# Fitting a nanobody to a charged face of an XRE family regulator

A surface rich in charged side chains is an awkward place to bind. Water already serves those groups well, so a binder that covers them has to supply partners of the right charge at the right distance. This site, on an XRE family transcriptional regulator from Planctomycetota, mixed acidic and basic residues with tyrosines and stretches of accessible backbone. The binder was a 122-residue nanobody.

Target sequence: MQRHKDRRDRQMTPKRKDPDLSTYQGRCGLRLRTLRERKGITVEELADKLGVSYGAVYRWERGDADPPLRFFPQLATLFGLKSPRLILSAD

Starting nanobody: QVQLVESGGGSAQPGGSLRLSCAVSGSTGGIHSAGWFRQAPGKQRELVARIRSYENETNYADSVKGRFTISRDNGWNTVYLQSNSLKPEDSAVYYCNVEVDNDDDGGLEDYWGQGTQVTVSS

Modelled complex:
């Protein structure tokens, strides 16, 4: 599948290492990235809305760190989900 | 590798001003953005202000808009936070942050200073 670049964000989207999908943490990272991308929200926009560093969001999406639970209600709202529990992958 | 040293913290009266500085040393190529975060006792660390390399775009927490100004020099050697009209609610440890490309893992990597205390009298 051909990847589409967002022209407004092309300078600000560094190359990404894919998460390790053999681990649950990696699958959760991919889910978070997918939910964000489906809403057209950049990493920078998400980080600004949550008040966290850009690096923190990149680490969440790689599965190298977990988003703190305190953000789950806001993440659910931003991603159009009915419940914070839906942030986590159901495998 | 990037090292960050904050200065300019201290005590102020309500309505006063402080200018925080963050000296940036080491390899400063590839800096994507810099910012200031703060943490008061019993609270979470929160973004105060950020400045991006792209067009020097800035972002401020609502609680500081119109009172605080982030800036930097052209070489990213120093990042500043001019903090005016200070309130007791601004009392916190202030941390400088710089974000750079992460060659090994992709995305951006954070660098943080050790923090500088700002105390505004009530």
């Amino acid at each position: 599948m051909q990847r589409h670049k967002d022209r407004r964000d092309r300078q600000m989207t560094p190359k990404r290492k894919d998460p390790d999908l053999s681990t649950y943490q990696g699958r959760c990272g991919l889910r978070l990235r997918t939910l964000r991308e489906r809403k057209g929200i950049t990493v920078e926009e998400l980080a600004d809305k949550l008040g966290v560093s850009y690096g923190a969001v990149y680490r969440w999406e790689r599965g190298d760190a977990d988003p703190p639970l305190r953000f789950f209600p806001q993440l659910a709202t931003l991603f159009g989900l009915k419940s914070p529990r839906l942030i986590l992958s159901a495998d | 590798q990037v090292q960050l040293v904050e200065s300019g913290g201290g005590s102020a009266q309500p309505g006063g001003s402080l200018r925080l500085s963050c000296a940036v040393s080491g390899s400063t190529g590839g800096i994507h953005s810099a910012g200031w975060f703060r943490q008061a006792p019993g609270k979470q660390r929160e973004l105060v202000a950020r400045i991006r390399s792209y067009e020097n775009e800035t972002n401020y927490a609502d609680s500081v808009k119109g009172r605080f100004t982030i800036s930097r020099d052209n070489g990213w050697n120093t990042v500043y936070l001019q903090s005016n009209s200070l309130k007791p609610e601004d009392s916190a440890v202030y941390y400088c942050n710089v974000e750079v490309d992460n060659d090994d893992d992709g995305g951006l990597e954070d660098y943080w200073g050790q923090g500088t205390q700002v105390t505004v009298s009530s």

All structures and binding outcomes here were computed, and none was measured. Residues are numbered sequentially along each chain, without an antibody numbering scheme. Each mutant was built from and compared with the best design so far, called the reference, which at first was the starting nanobody. Mutations always refer to the binder.

## R52->K, E99->Q and D105->S

In the binder, CDR2 residue R52 lay against target Y54. In CDR3, E99 rested on target S53 and Y54 and hydrogen-bonded to the backbone of Y54 and G55, while D105 formed a salt bridge with target K17 and touched R62.

The mutant scored far below the reference and had no reliable docked arrangement. Removing two negative charges may have weakened its pairing with the target, but the three mutations could not be judged separately.

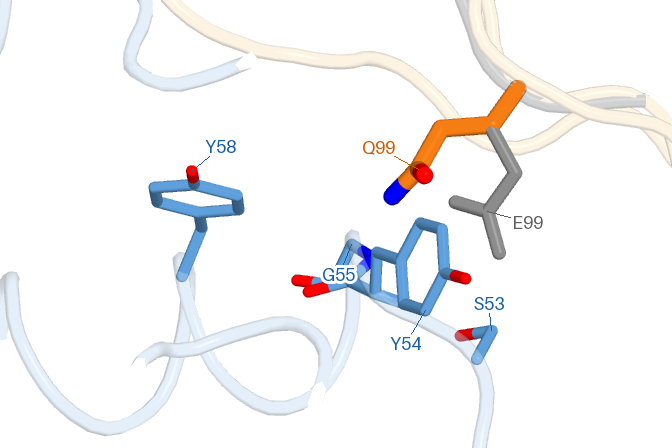
E99->Q overlaid on the reference pose near target S53, Y54, G55 and Y58, with the old side chain gray, the new one orange and target residues blue. The close-ups each come from a single predicted structure, whose polar contacts are dashed; a bond that most other predictions lack is treated as absent in the text.

## E99->L

This mutation alone replaced the carboxylate that met the backbone of target Y54 and G55 with a hydrocarbon of similar size.

It was predicted to be damaging, and the binder's placement became uncertain. Backbone NH groups need acceptors when covered, and leucine offers none, which probably explains the loss.

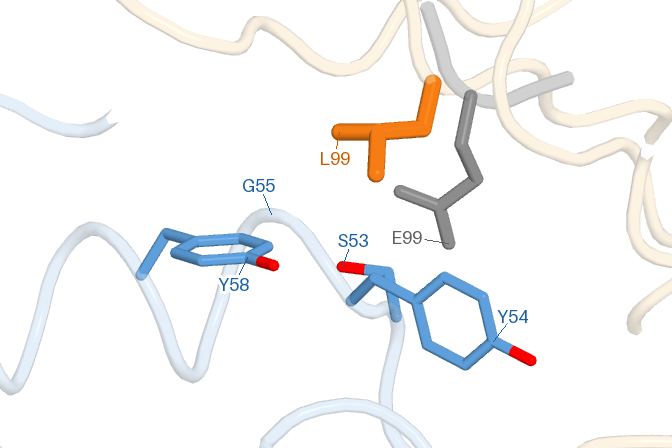
E99->L beside target S53, Y54, G55 and Y58.

## R50->L and E99->Y

The binder's R50, in CDR2, formed a salt bridge with target D48, hydrogen-bonded to the backbone of V52 and lay against Y54. E99 held the adjoining target backbone.

Together, the mutations scored far below the reference, with no dependable model of the complex. Both charged partners for this stretch of the target were gone, and either loss could have mattered.

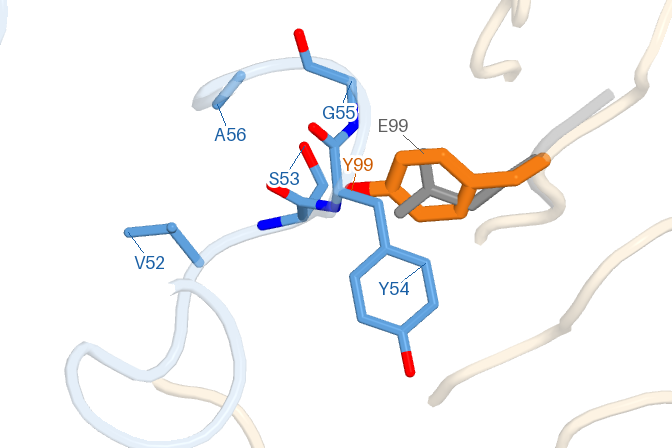
E99->Y overlaid on the reference pose near target V52, S53, Y54, G55 and A56.

## N59->L

CDR2 residue N59 rested against target D48 without a hydrogen bond to it.

Leucine here was predicted to be advantageous, and this mutant became the reference. L59 still lay against D48. Elsewhere, binder D110 gained packing against target S53, while binder S33 and R52 drew away from target Y54. These small shifts did not clearly explain the gain, though the position evidently did not need an amide.

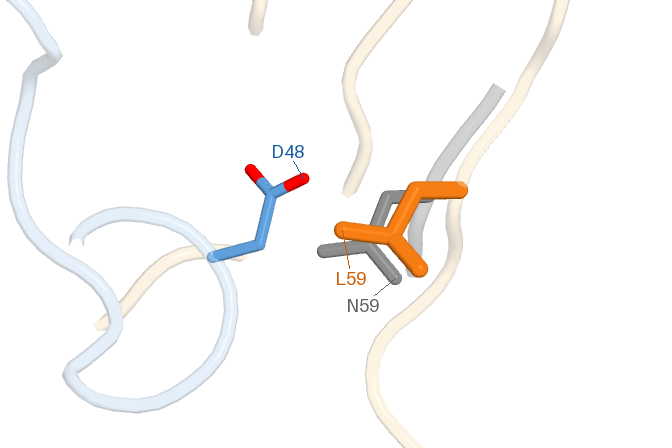
N59->L beside target D48.

## R52->E, Y54->N and D110->N

Binder R52 now only grazed target E44 and Y54, and the binder's own Y54, in CDR2, had no lasting contact. CDR3 residue D110 hydrogen-bonded to target S53 and formed a salt bridge with R59.

The combination was predicted to be severely damaging and left the docking unresolved. A glutamate near target E44 and D48 could be repelled, and asparagine cannot maintain a salt bridge with R59. Either was a plausible cause.

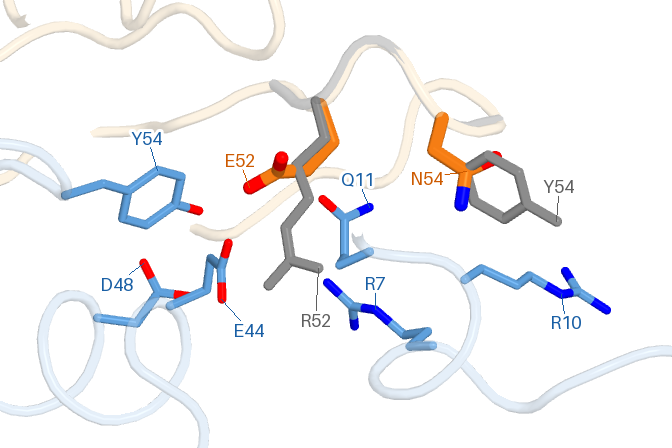
R52->E and Y54->N overlaid on the reference pose near target R7, R10, Q11, E44, D48 and Y54.

## R50->N and L108->W

Binder R50 engaged target D48 and the V52 backbone, and by now also hydrogen-bonded to target Y54. L108, in CDR3, nestled against target Y54 and Y58.

This pair scored far below the reference, and no trustworthy complex emerged. Asparagine lacks arginine's reach and charge, while tryptophan may have been too bulky beside the tyrosines.

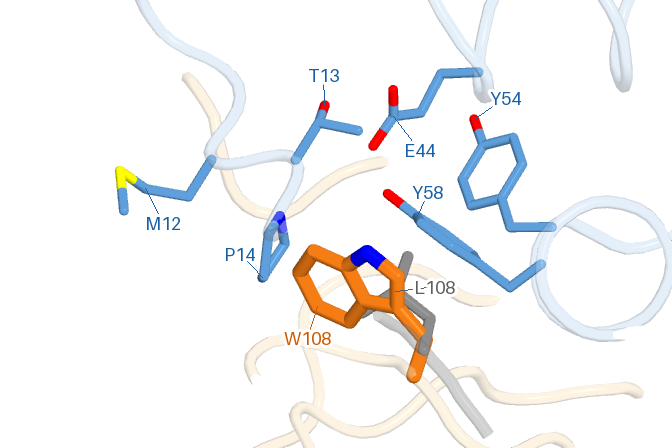
L108->W overlaid on the reference pose near target M12, T13, P14, E44, Y54 and Y58.

## R52->K, N56->G and D103->Q

Binder R52 was only brushing target E44 and Y54. Neither N56 in CDR2 nor D103 in CDR3 touched the target consistently.

The mutant scored above the reference and replaced it, carrying all three mutations forward. K52 formed a salt bridge with target E44, while G56 and Q103 had no persistent contacts. The new charge pair was the most visible explanation, but changes in loop flexibility or net charge may have contributed. R52->K had also appeared in the first mutant, a reminder that a group's result says little about each member.

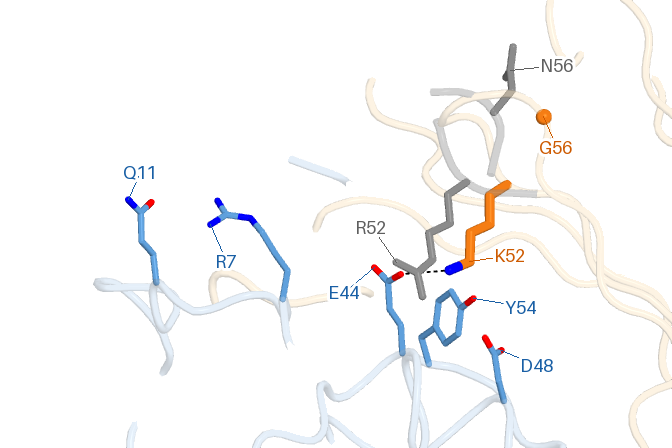
R52->K and N56->G near target R7, Q11, E44, D48 and Y54.

## S33->M and G106->Q

The binder's S33, in CDR1, made glancing contact with target Y54. G106, in CDR3, was similarly loose against target K15 and R16.

Enlarging both was predicted to be strongly damaging, and the binder no longer docked convincingly. The old contacts were too faint to explain this. Methionine may have crowded the interface, or the loop may have needed glycine's flexibility.

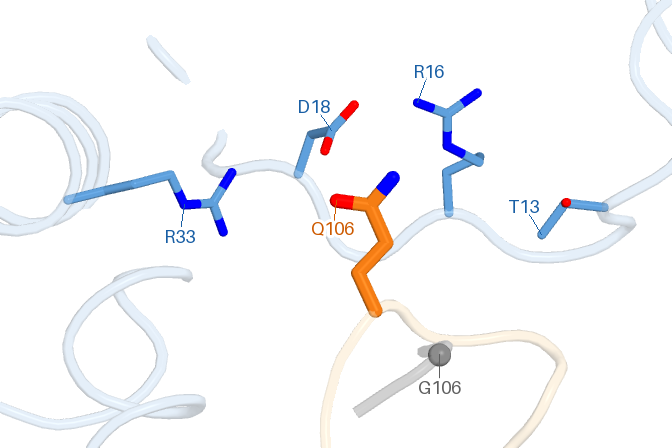
G106->Q near target T13, R16, D18 and R33.

## Y54->H and G107->Q

The binder's Y54 still had no stable partner on the target, and CDR3 residue G107 just skimmed target Y58.

These mutations were predicted to be advantageous, and both passed into the new reference. H54 made no steady contact, but Q107 lay against target K17, Y58 and R62, hydrogen-bonding to R62 and the K17 backbone. Nearby, binder Q103 gained packing and a hydrogen bond with target R16, and D105 formed a salt bridge with that same arginine. Glutamine probably filled a polar gap and helped settle CDR3, although it was never tested apart from H54.

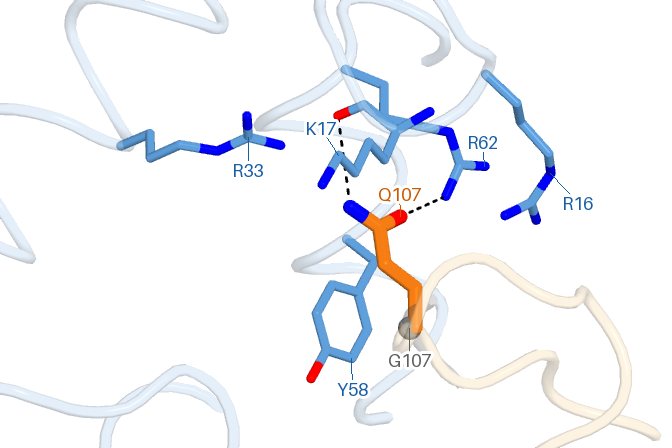
G107->Q among target R16, K17, R33, Y58 and R62.

## R50->L

Here binder R50 was changed alone. It had kept its salt bridge with target D48 and its hydrogen bonds to Y54 and the V52 backbone.

Leucine scored far below the reference, with no well-defined binding mode. It could reproduce none of those polar interactions, suggesting that nonpolar packing was not enough at this position.

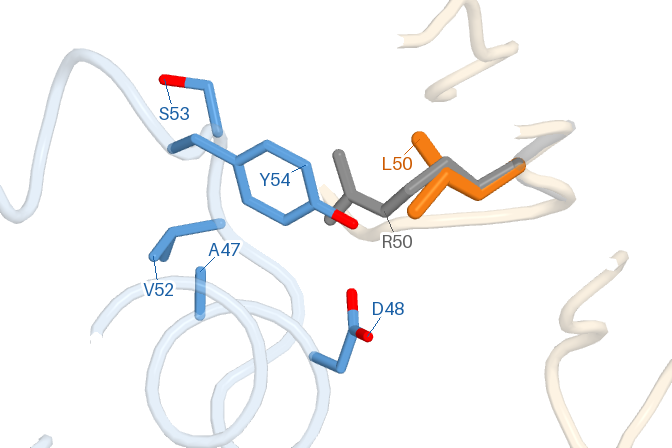
R50->L overlaid on the reference pose near target A47, D48, V52, S53 and Y54.

## K52->R, E99->L and E109->D

In the current reference, binder K52 paired with target D48 rather than E44. E99 still held the backbone of target Y54 and G55, and E109, in CDR3, formed a salt bridge with target R16.

The prediction was heavily damaging, and the complex could not be modelled with confidence. E99->L was a likely contributor, having scored poorly alone. The other two mutations kept their charges but altered their reach, with unknown individual effects.

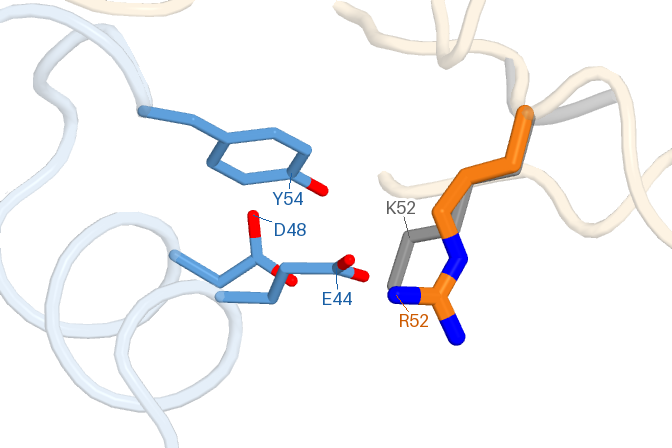
K52->R overlaid on the reference pose near target E44, D48 and Y54.

## L108->P and D110->N

Binder L108 sat against target Y54 and Y58. D110 lay on target S53 and G55, with its hydrogen bond to S53 and salt bridge to R59.

The mutant fell far below the reference and found no clear position on the target. Proline may have distorted CDR3 while giving up leucine's packing, and asparagine again removed the charge facing R59.

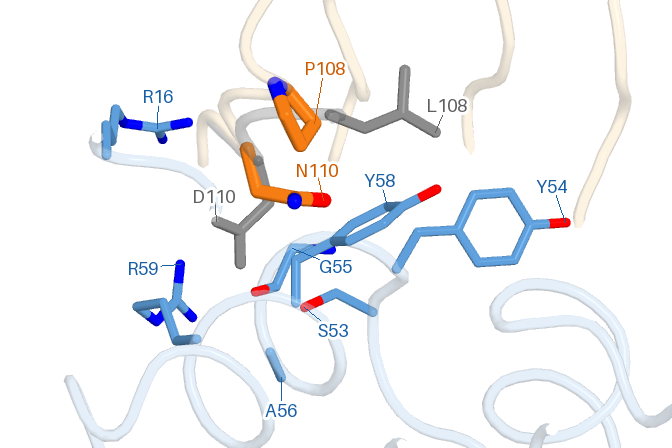
L108->P and D110->N overlaid on the reference pose near target R16, S53, Y54, G55, A56, Y58 and R59.

## R50->F and E109->Y

Two salt-bridging binder residues became aromatic: R50, which paired with target D48, and E109, which paired with target R16.

This exchange was predicted to be very damaging, and its docking was unreliable. Rings can stack against tyrosine or arginine, but any such benefit apparently failed to make up for the lost charge pairs.

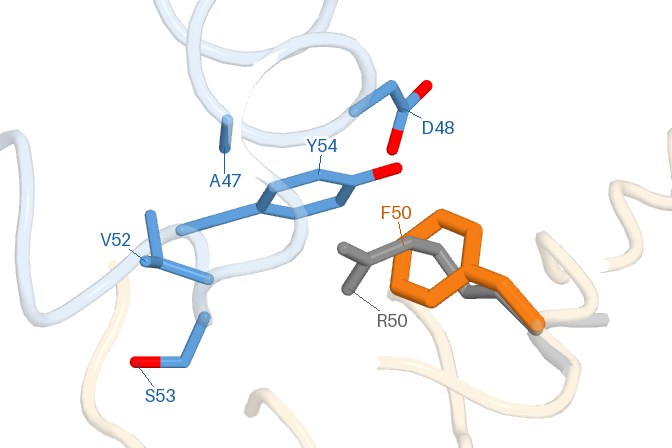
R50->F overlaid on the reference pose near target A47, D48, V52, S53 and Y54.

## R50->M

Methionine kept much of the length and flexibility of binder R50, without the guanidinium group that engaged target D48, V52 and Y54.

It scored far below the reference, again without a credible bound arrangement. Together with the leucine result, this pointed to arginine's charged, hydrogen-bonding tip as the feature that mattered.

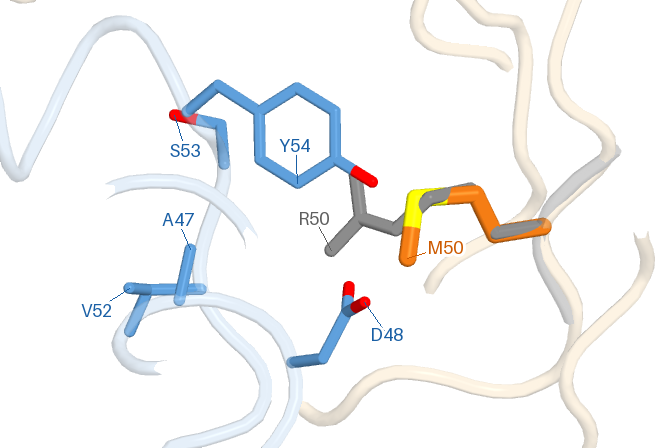
R50->M overlaid on the reference pose near target A47, D48, V52, S53 and Y54.

## S33->D and L108->V

Binder S33 was in only light contact with target Y54, whereas L108 leaned on both Y54 and Y58.

The pair was predicted to be strongly damaging, though the complex could still be modelled. D33 lay against target Y54, and the shorter V108 retained only Y58. Binder D101 gained a salt bridge with target R16, but binder H32 lost its hydrogen bond and packing with target E44, and R50 lost its hydrogen bond to Y54. A poorer fit around that tyrosine, from either mutation, may have outweighed the new contacts.

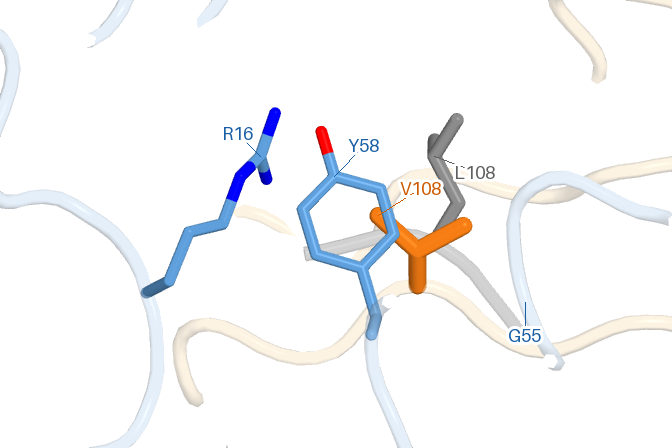
L108->V near target R16, G55 and Y58, with the reference binder overlaid on the mutant's pose.

## D110->Y

Binder D110 fitted against target S53 and G55, hydrogen-bonding to the serine and pairing with R59.

Tyrosine scored far below the reference and left the binder's position in doubt. Lost charge, added bulk or both could be responsible. The two mutants containing D110->N were consistent with a need for charge, but each had other mutations too.

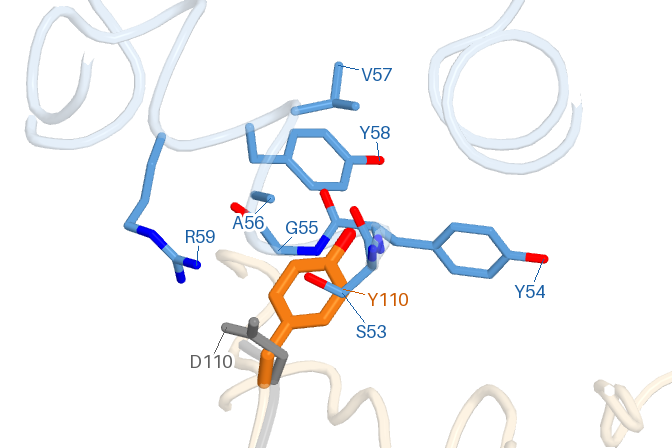
D110->Y overlaid on the reference pose near target S53, Y54, G55, A56, V57, Y58 and R59.

## The final design

The best design was the reference established by Y54->H and G107->Q, which also carried R52->K, N56->G, N59->L and D103->Q. It scored far above the starting nanobody, and its interface was predicted with confidence.

Final nanobody: QVQLVESGGGSAQPGGSLRLSCAVSGSTGGIHSAGWFRQAPGKQRELVARIKSHEGETLYADSVKGRFTISRDNGWNTVYLQSNSLKPEDSAVYYCNVEVDNQDDGQLEDYWGQGTQVTVSS

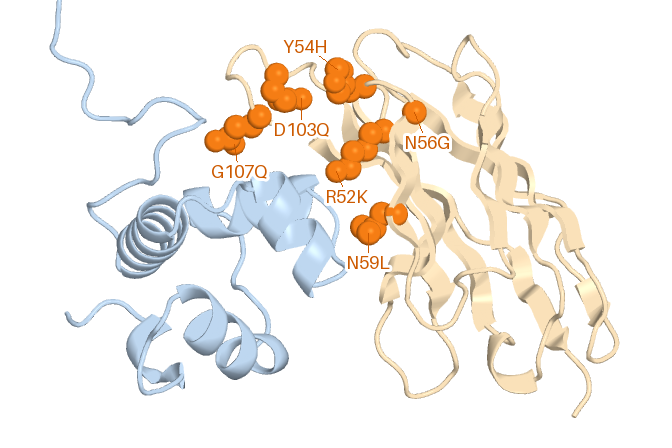
The whole final complex, with the target pale blue, the binder pale orange and side chains that differ from the start as orange spheres.

## What this target wants from a binder

The predictions favored precise polar partners around target residues 48 to 59. Single mutations gave the clearest evidence: arginine at binder position 50 for target D48, V52 and Y54, glutamate at 99 for the backbone of target Y54 and G55, and aspartate at 110 for target S53 and R59. Leucine was also preferred to asparagine at binder position 59.

Evidence from combined mutations was less direct. It favored binder L108 against the two target tyrosines, K52 facing target E44 or D48, and Q107 reaching target K17, Y58 and R62. In the final model, binder Q103, D105 and E109 gathered around target R16, while H32 met E44 and Y54. The framework contributed untested contacts through binder F37, Q44, L47 and W112.

The predictions argued most firmly against hydrophobic or aromatic replacements at binder positions 50, 99 and 110. More tentatively, they favored keeping S33 and G106 small, leaving L108 in place and avoiding a negative charge at binder position 52.